A nanobody against an AbrB-family DNA-binding protein, one variant at a time

Our target is the looped-hinge helix DNA binding domain-containing protein of the AbrB family, from Paenisporosarcina.

Target sequence: MSIEIYTCKDFPATGLLRIPKKFQILLGLQTGRKVDIAYEEKMIFIRKENPKSSHNKRLMSDNGYIKIPKEIIDIANITSEDEYCLYVDEPNKQMVVKI

Starting nanobody, the first template: QVQLQESGGGLVQAGGSLTLSCAVSGLKRRLHAMGWFRQAPGKEREFVAAIDVIFDRIYYTDSVKGRFTISRDNAKNTVFLQMNSLKPEDTAVYYCAAVSGPRRIIIGAPESYNYWGQGTQVTVSS

Co-folded model of the target and the binder:
């Protein structure tokens, strides 16, 4: 049986999401480096930066935080009353944040 | 106040079928998952089946795959466990459980579930 592990939290008013250290390791993400951020149908996808992609790019802070782009917050109508759930999609090397 | 109400338990002969249901009321936060656990006398509570409503996935423990089907009615926050081809080793108290609100979720782990029903007895005779 596969074990499904994910975490649900209140969406932060700051728009700053912390990527857990274990997910940083699994996805090959490094603090002080950029990540690619994409959005589709109430899901935010976070991947290791591909310099050739046109996706939004955000710096991951020393404490593992990234700022969710304002255009995604606006398009998805995200507020501080929303929850988000995060999961690692290891085959595709991405973190999934479901709103 | 959150309440889980189980129903559908009973006595059935081997090879028979039962449908369990569990209704959740009083939730203030988003429902993340609902599932079934069971506990036979002298054994630890074990995972049976769950529906993850966040990512729309269904899970079964290996011993019930192909025999049990979990489903839910989104409109009423009700989950069902259709149990077919029942065996004496399926005899147990079956517990409905739910996960809601901010937390870490491991679908097959009972400690992830913050709401529990009182259990319904399923007895499968030879």
């Amino acid at each position: 049986m596969s074990i499904e592990i994910y975490t649900c939290k209140d969406f932060p008013a700051t728009g700053l999401l912390r990527i857990p250290k274990k997910f940083q390791i699994l996805l090959g993400l490094q603090t002080g480096r950029k990540v690619d951020i994409a959005y589709e149908e109430k899901m935010i996808f976070i991947r290791k930066e591909n310099p050739k992609s046109s996706h939004n790019k955000r710096l991951m802070s020393d404490n593992g935080y990234i700022k969710i782009p304002k255009e995604i917050i606006d398009i998805a109508n995200i507020t501080s009353e929303d929850e988000y759930c995060l999961y690692v999609d290891e085959p595709n090397k991405q973190m999934v944040v479901k709103i | 106040q959150v309440q889980l109400q189980e129903s559908g338990g009973g006595l059935v002969q081997a090879g028979g079928s039962l449908t369990l249901s569990c209704a959740v009321s009083g939730l203030k936060r988003r429902l993340h998952a609902m599932g079934w656990f069971r506990q036979a006398p002298g054994k630890e509570r074990e995972f049976v089946a769950a529906i993850d409503v966040i990512f729309d996935r269904i899970y079964y423990t290996d011993s019930v795959k192909g025999r049990f089907t979990i489903s839910r009615d989104n409109a009423k926050n009700t989950v069902f466990l259709q149990m077919n081809s029942l065996k004496p080793e399926d005899t147990a108290v079956y517990y409905c459980a739910a996960v809601s609100g901010p937390r870490r979720i491991i679908i097959g782990a009972p400690e992830s579930y913050n709401y529990w029903g009182q259990g319904t007895q399923v007895t499968v005779s030879s």

Every structure and every binding outcome you will hear about is computed; no affinity has been measured in the laboratory. Residues are numbered sequentially along each chain.

The first variant carries two mutations, His32 to Ile in CDR1 and Arg57 to Asn in CDR2. In the template, His32 rests against target Cys8 and hydrogen-bonds to target Glu83, while Arg57 forms a salt bridge with target Glu4 and both hydrogen-bonds to and packs against target Tyr87. Compared with the template, the pair is predicted to reduce affinity for the target, so the template stays. The model gives neither new side chain a reliable position. Isoleucine cannot hydrogen-bond and asparagine carries no charge, which may be the trouble, but we can't divide the blame.

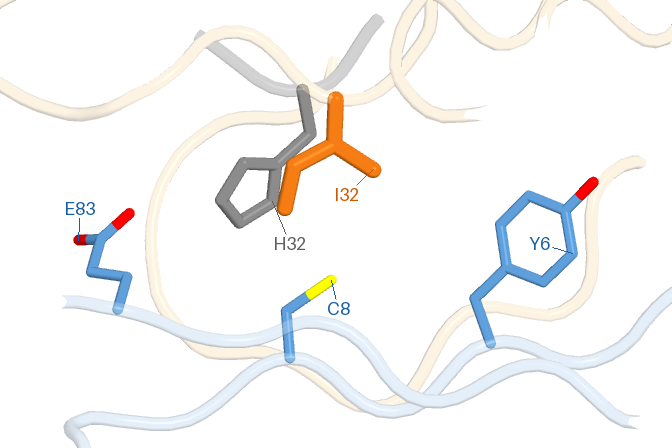
Close-up of His32 to Ile, with the old side chain in gray, the new one in orange and target residues Tyr6, Cys8 and Glu83 in blue. Only one of the repeated predictions is pictured each time, with dashes for its possible hydrogen bonds; the text follows the consensus of the predictions, so the two can differ.

Next, a single mutation in CDR1, Arg29 to Asn. Arg29 makes salt bridges with two acidic target residues, Asp10 and Glu83. The binder bearing Asn29 is modelled to engage the target less tightly than the template does, and the mutation is dropped. Asn29 has no dependable modelled position. The likely reason is charge: asparagine is polar but neutral, so it cannot form those salt bridges.

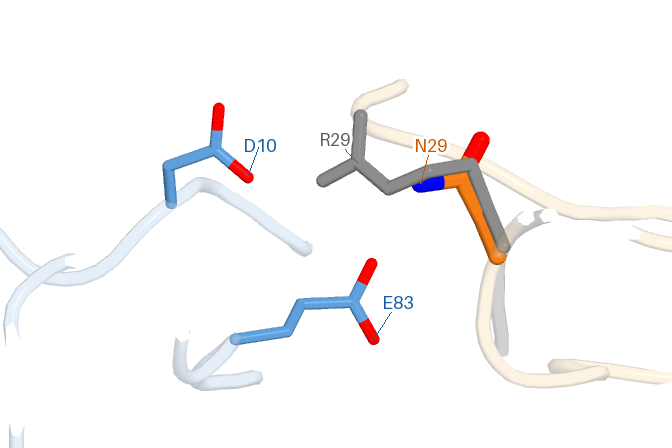
Close-up of Arg29 to Asn, with target residues Asp10 and Glu83.

Now Asp52 to Asn in CDR2 together with Ile106 to Val in CDR3. Asp52 hydrogen-bonds to and packs on target Tyr6, but sits near target Glu4, which is also negative. Ile106 packs on target Ile3 and Ile5. Together the mutations are predicted to be neutral for binding, and the template is unchanged. Asn52 keeps its packing on Tyr6 and hydrogen-bonds to Glu4 instead. Val106 keeps Ile5 but loses Ile3, perhaps because it is smaller. The backbone of His32 also gains a hydrogen bond to Tyr6. Gains and losses may roughly cancel.

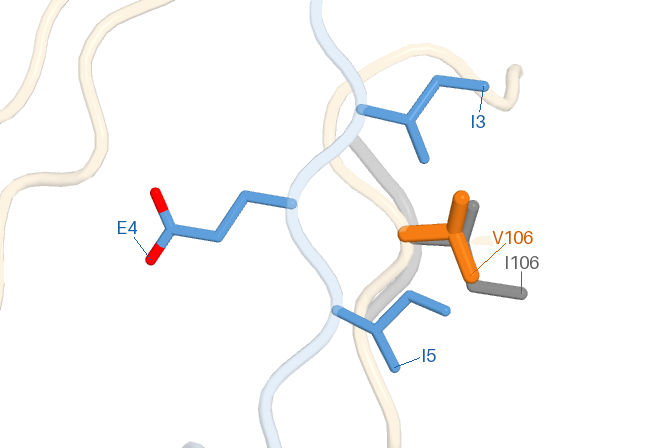
Close-up of Ile106 to Val, with target residues Ile3, Glu4 and Ile5.

The next variant pairs Ile105 to Pro with Gly108 to Val, both in CDR3. Ile105 pairs backbone to backbone with target Tyr6 and packs on Tyr6 and Cys8; Gly108 only grazes target Met1. With these mutations, the binder is predicted to bind the target far less tightly, and the template stays. Neither new residue is placed with confidence. Proline generally fits poorly into backbone pairing, which may explain much of this, though Val108 could contribute.

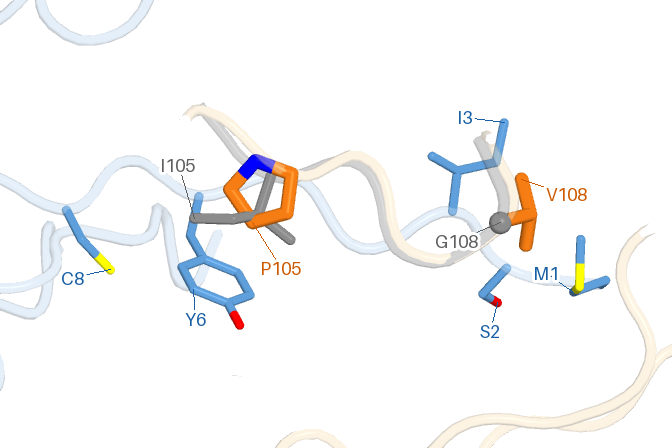
Close-up of Ile105 to Pro and Gly108 to Val, with the variant laid onto the earlier design's pose and target residues Met1, Ser2, Ile3, Tyr6 and Cys8.

His32 comes up again, this time to Val, alongside Arg103 to Trp in CDR3. His32 has the Cys8 and Glu83 contacts we met earlier; Arg103 pairs through its backbone with the backbone of target Cys8. As a version of the template, this double variant is predicted to be a much weaker binder, and it is set aside. The model cannot settle either new side chain. Valine, like isoleucine, cannot hydrogen-bond to Glu83, and tryptophan is bulky; either could matter.

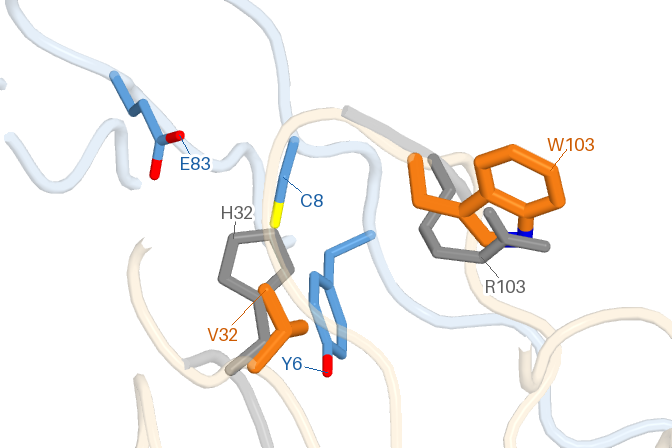
Close-up of His32 to Val and Arg103 to Trp, with target residues Tyr6, Cys8 and Glu83.

One mutation now, Arg104 to Thr in CDR3. Arg104 lies close to target Lys22, positive near positive. Compared with the template, Arg104 to Thr is predicted to enhance affinity for the target, and Thr104 is carried forward. It hydrogen-bonds to target Thr7, and the backbone of His32 gains a hydrogen bond to Tyr6. The probable reason is that a small, neutral, polar side chain removes the like-charge clash and suits Thr7.

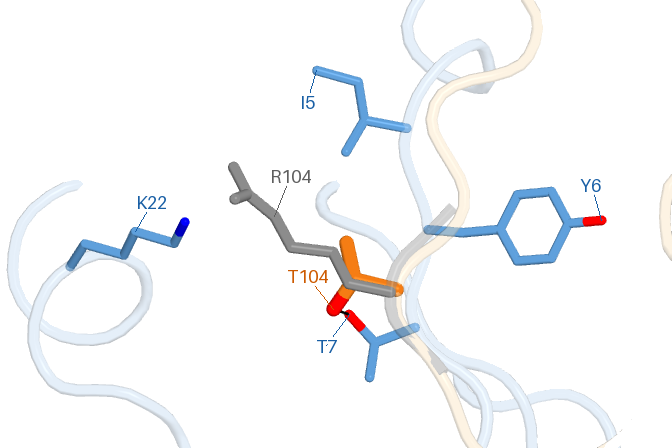
Close-up of Arg104 to Thr, with target residues Ile5, Tyr6, Thr7 and Lys22.

Back to Arg103, now to Pro and on its own. What the template has here is the backbone pairing with target Cys8. The binder bearing Pro103 is predicted to engage the target far less tightly than the template does, and the template remains. No trustworthy position emerges for the proline. As this mutation stands alone, the loss belongs to it, and proline's poor fit to backbone pairing is the natural suspect.

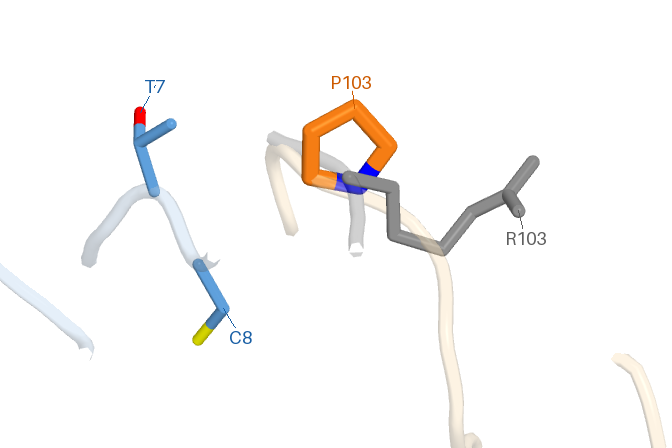
Close-up of Arg103 to Pro, with target residues Thr7 and Cys8.

Asp52 to Asn returns, this time with Phe55 to Trp, also in CDR2. Asp52 hydrogen-bonds to and packs on Tyr6; Phe55 packs on target Tyr6, Cys85, Tyr87 and Lys98. The combination is predicted to be neutral for binding, so neither mutation is kept. Trp55 holds all of Phe55's contacts and adds target Leu86, while Asn52 again reaches Glu4, as does Tyr59. Against that, Ile54 loses its packing on Tyr6 and Ile105 its packing on Cys8, which may offset the gains.

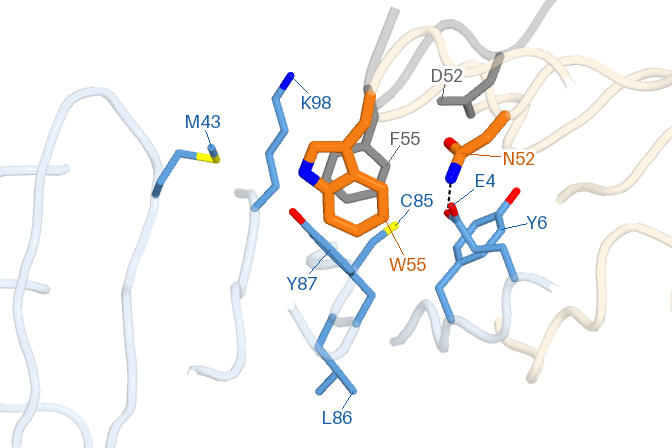
Close-up of Phe55 to Trp and Asp52 to Asn, with target residues Glu4, Tyr6, Met43, Cys85, Leu86, Tyr87 and Lys98.

In CDR3, Ile107 changes to Met. Ile107 packs on target Glu4 and pairs with it backbone to backbone. With Met107, the binder is predicted to bind the target less tightly, and the template stays. The backbone pairing survives, but the side chain now packs on Tyr6, and Ile54 loses its own contact there. Methionine's longer side chain may disturb the neighboring packing, though the contacts explain this only in part.

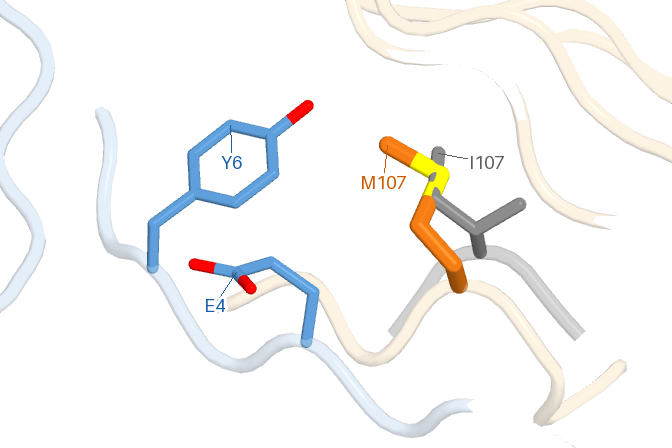
Close-up of Ile107 to Met, with target residues Glu4 and Tyr6.

Two CDR2 mutations follow, Asp52 to Tyr and Arg57 to Gly. Asp52 hydrogen-bonds to and packs on Tyr6; in the current template Arg57 has no steady target contact. As a version of the template, this variant is predicted to be a far weaker binder, and it goes no further. Neither replacement has a reliable position. Tyrosine is much larger than aspartate and may not fit, but the contacts cannot tell us which mutation does the damage.

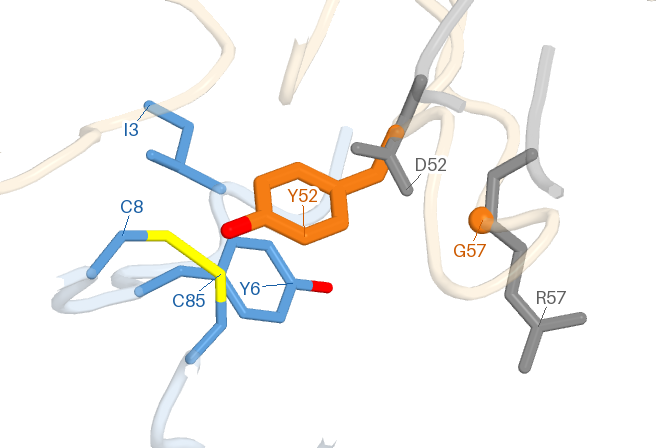
Close-up of Asp52 to Tyr and Arg57 to Gly, with target residues Ile3, Tyr6, Cys8 and Cys85.

Next come Pro102 to Ser and Ile105 to Gly in CDR3. Pro102 lightly touches target Cys8, Lys9, Asp10 and Glu83. Ile105 pairs with the Tyr6 backbone and packs on Tyr6 and Cys8. Compared with the template, the pair is predicted to reduce affinity, and the template holds. Ser102 keeps light touches on all but Glu83. Gly105 keeps the backbone pairing but has no side chain to pack, a plausible cost. Elsewhere, Arg30 gains a salt bridge with Glu83, Phe55 reaches Leu86 and Val99 reaches Tyr6, while His32 and Asp52 lose their Tyr6 contacts.

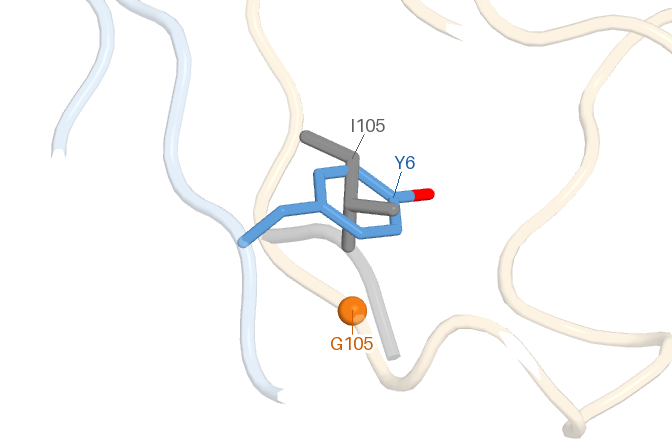
Close-up of Ile105 to Gly, with the old binder laid onto the new pose and target residue Tyr6.

Arg30 to Gln in CDR1 now joins Tyr59 to Gly in CDR2. Arg30 lightly touches target Glu83, Lys98 and Ile99; Tyr59 packs on Glu4. The binder bearing both is predicted to engage the target less tightly than the template does, and both are dropped. Gln30 touches only Glu83, and Gly59 has no steady contact. Lost side-chain bulk at 59 and lost charge at 30 are both possible reasons.

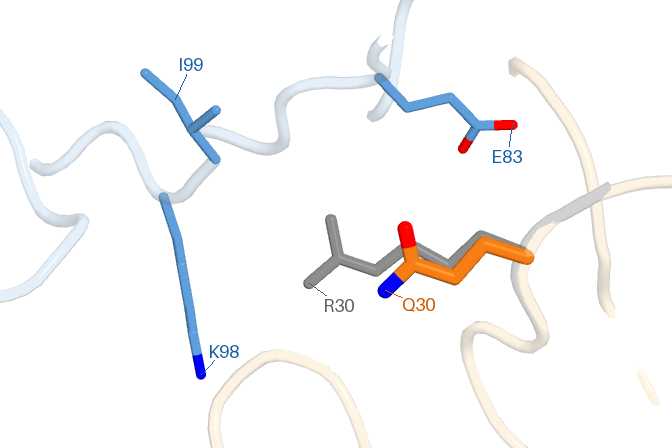
Close-up of Arg30 to Gln, with target residues Glu83, Lys98 and Ile99.

Arg30 again, now to Asp, with Gly101 to Ser in CDR3. Arg30 has the same light contacts, and Gly101 just brushes target Cys8 and Glu83. Together these mutations are predicted to be strongly unfavorable for binding, and the template is unchanged. The model is unsure where either residue goes. A negative charge near Glu83 would be expected to repel, though Ser101 may share the fault.

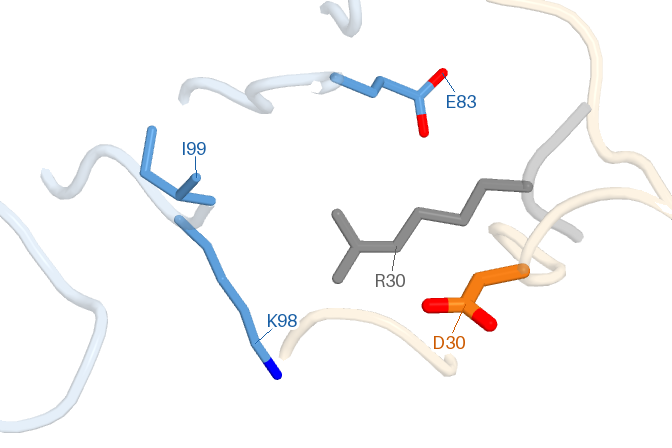
Close-up of Arg30 to Asp, with target residues Glu83, Lys98 and Ile99.

Then Tyr59 to Val with Pro102 to Gln. Tyr59 packs on Glu4, and Pro102 makes its light contacts with Cys8, Lys9, Asp10 and Glu83. With these mutations, the binder is predicted to bind the target just as tightly, so the template stays. Val59 hardly reaches Glu4. Gln102 packs on Lys9 and Asp10, its side chain hydrogen-bonds to the Asp10 backbone, and Arg30 gains a salt bridge with Glu83. These polar gains may compensate for what is lost at 59.

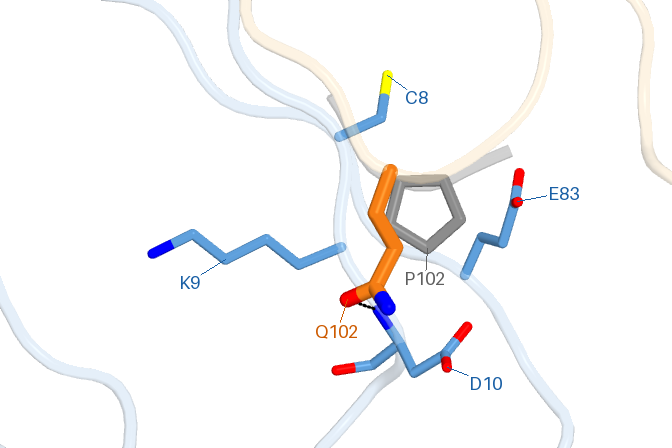
Close-up of Pro102 to Gln, with target residues Cys8, Lys9, Asp10 and Glu83.

Arg29 returns alone, now to Asp. It still holds its salt bridges with target Asp10 and Glu83. As a version of the template, the Asp29 variant is predicted to be a much weaker binder, and it is rejected. Its position is not modelled with confidence. Here the charge is reversed, so attraction to two acids probably becomes repulsion, consistent with a larger loss than neutral asparagine gave.

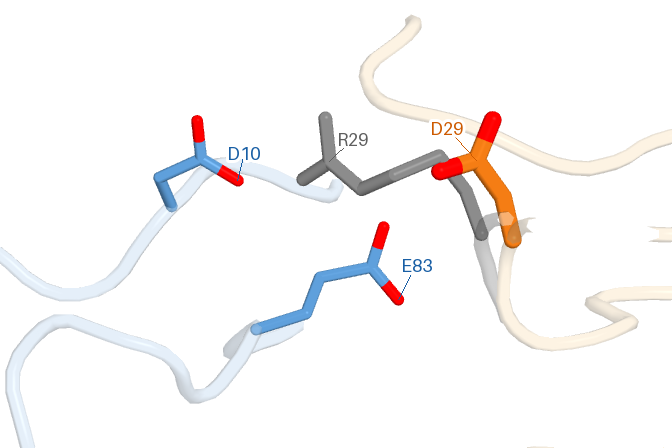
Close-up of Arg29 to Asp, with target residues Asp10 and Glu83.

In CDR2, Val53 to Ile comes with Ile54 to Trp. Val53 has no steady target contact. Ile54 packs on Tyr6, Cys85 and Lys98, and its backbone hydrogen-bonds to Lys98. Compared with the template, the pair is predicted to enhance affinity, and both mutations are carried forward. Ile53 still makes no steady contact. Trp54 gives up Tyr6 but packs on Glu83, Tyr84, Cys85, Lys98 and Ile99; it keeps the backbone bond and adds one from its side chain to the Lys98 backbone. Tyr59 gains a bond to the Ile3 backbone, while His32 loses its backbone bond to Tyr6. Tryptophan's large aromatic surface is the likely source of the gain, though the pair was not separated.

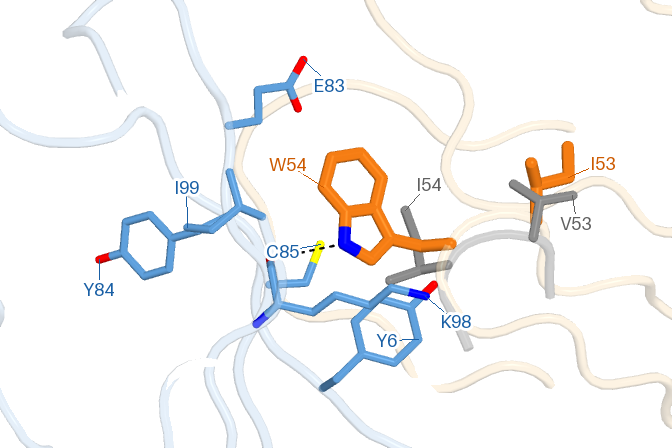
Close-up of Ile54 to Trp and Val53 to Ile, with target residues Tyr6, Glu83, Tyr84, Cys85, Lys98 and Ile99.

Ile105 now changes to Val, alone. Ile105 pairs with the Tyr6 backbone and packs on Tyr6 and Cys8. The binder bearing Val105 is predicted to engage the target as tightly as the template does, and the template stays. Val105 keeps everything except the Cys8 packing, probably because it is slightly smaller. That contact seems to matter little by itself.

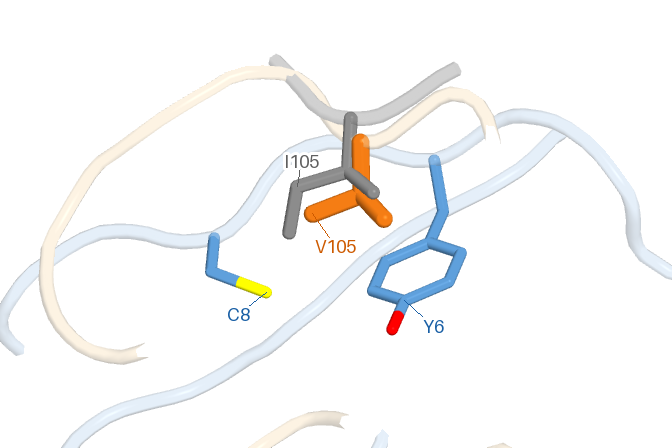
Close-up of Ile105 to Val, with target residues Tyr6 and Cys8.

Next, Ile105 to Leu with Ile107 to Thr. Ile105 has the contacts just described; Ile107 packs on Glu4 and pairs with its backbone. The two together are predicted to be unfavorable for binding, and neither is kept. Both backbone pairings survive. Leu105 loses Cys8; Thr107 loses its packing but adds a side-chain bond to the Glu4 backbone. Arg57 regains its salt bridge with Glu4 and its bond to Tyr87, while Phe55 and Tyr59 lose their contacts with Ile3. Less greasy packing at 107 may be part of it, but the contacts don't settle the matter.

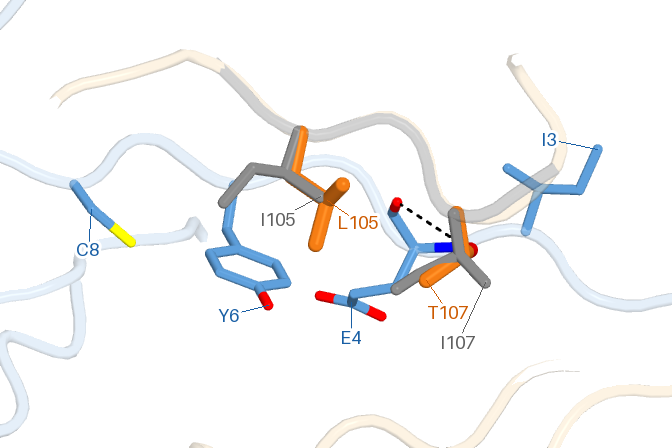
Close-up of Ile105 to Leu and Ile107 to Thr, with target residues Ile3, Glu4, Tyr6 and Cys8.

Now Asp52 to Asn with Ile105 to Tyr. Asp52 hydrogen-bonds to and packs on Tyr6; Ile105 again pairs with Tyr6 and packs on Tyr6 and Cys8. With these mutations, the binder is predicted to bind the target more tightly, and both enter the template. Asn52 keeps only its packing. Tyr105 keeps the backbone pairing and the Tyr6 packing but not Cys8. His32 reaches Cys85 but loses its bond to Glu83; Phe55 trades Ile3 for Leu86; Arg57 gains a salt bridge with Glu4, and Tyr59 loses its bond to Ile3. An aromatic ring against Tyr6, and one less negative charge near Glu4, may both help.

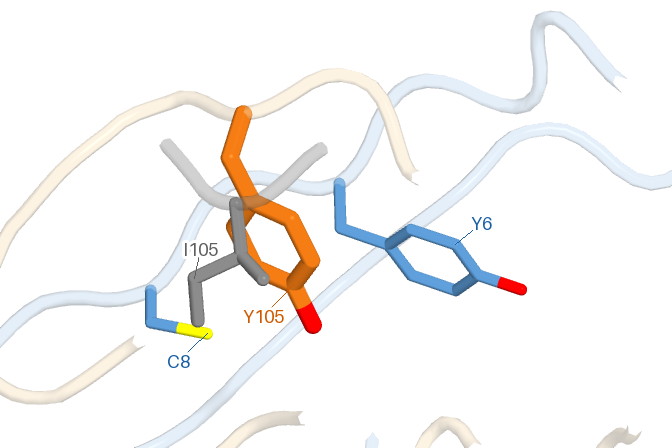
Close-up of Ile105 to Tyr, with target residues Tyr6 and Cys8.

That is the last variant, and this template is the overall best, predicted to bind far better than the starting nanobody. It carries Asp52 to Asn, Val53 to Ile, Ile54 to Trp, Arg104 to Thr and Ile105 to Tyr.

Final nanobody: QVQLQESGGGLVQAGGSLTLSCAVSGLKRRLHAMGWFRQAPGKEREFVAAINIWFDRIYYTDSVKGRFTISRDNAKNTVFLQMNSLKPEDTAVYYCAAVSGPRTYIIGAPESYNYWGQGTQVTVSS

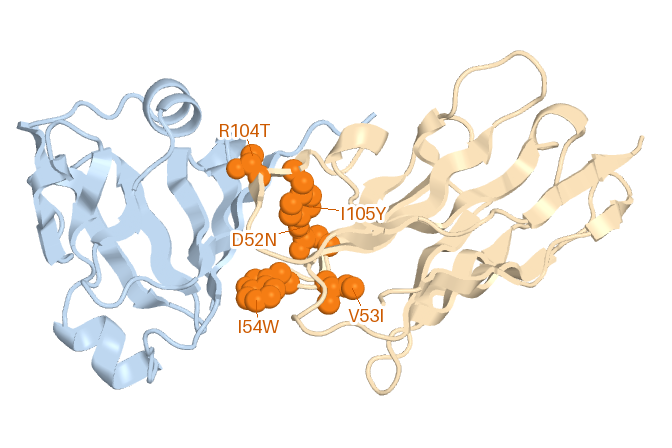
The whole final complex, with the target in pale blue, the binder in pale orange and the side chains that differ from the start as orange spheres.

So what does this target want from a binder? In CDR1, the predictions favor a positive charge at 29, facing target Asp10 and Glu83: neutral asparagine costs affinity and aspartate costs much more. Arginine at 30 also looks worth keeping, and histidine at 32, though their replacements were only seen in company.

In CDR2, they favor a broad aromatic at 54, over Cys85, Lys98 and Ile99, with the caveat that Ile53 came along. Position 55 wants an aromatic, and tryptophan shows no clear advantage over phenylalanine. Asparagine is well tolerated at 52, whereas tyrosine there appeared in a variant that failed badly alongside Gly57. Arginine at 57 can pair with Glu4, but its own worth was never isolated. At 59, tyrosine offers packing; valine was tolerated alongside Gln102, while glycine appeared only in a weaker pair.

In CDR3, backbone pairing along Glu4, Tyr6 and Cys8 is the common thread. Avoid proline at 103, and probably at 105. Small, polar threonine suits 104 better than arginine. At 105, valine matches isoleucine, and tyrosine looks promising, though it arrived with Asn52. Isoleucine is the safest choice at 107, and at 106 valine seems acceptable. Above all, the predictions favor keeping positive charge facing the target's acids, keeping added negative charge away from them, and leaving the CDR3 backbone free to pair.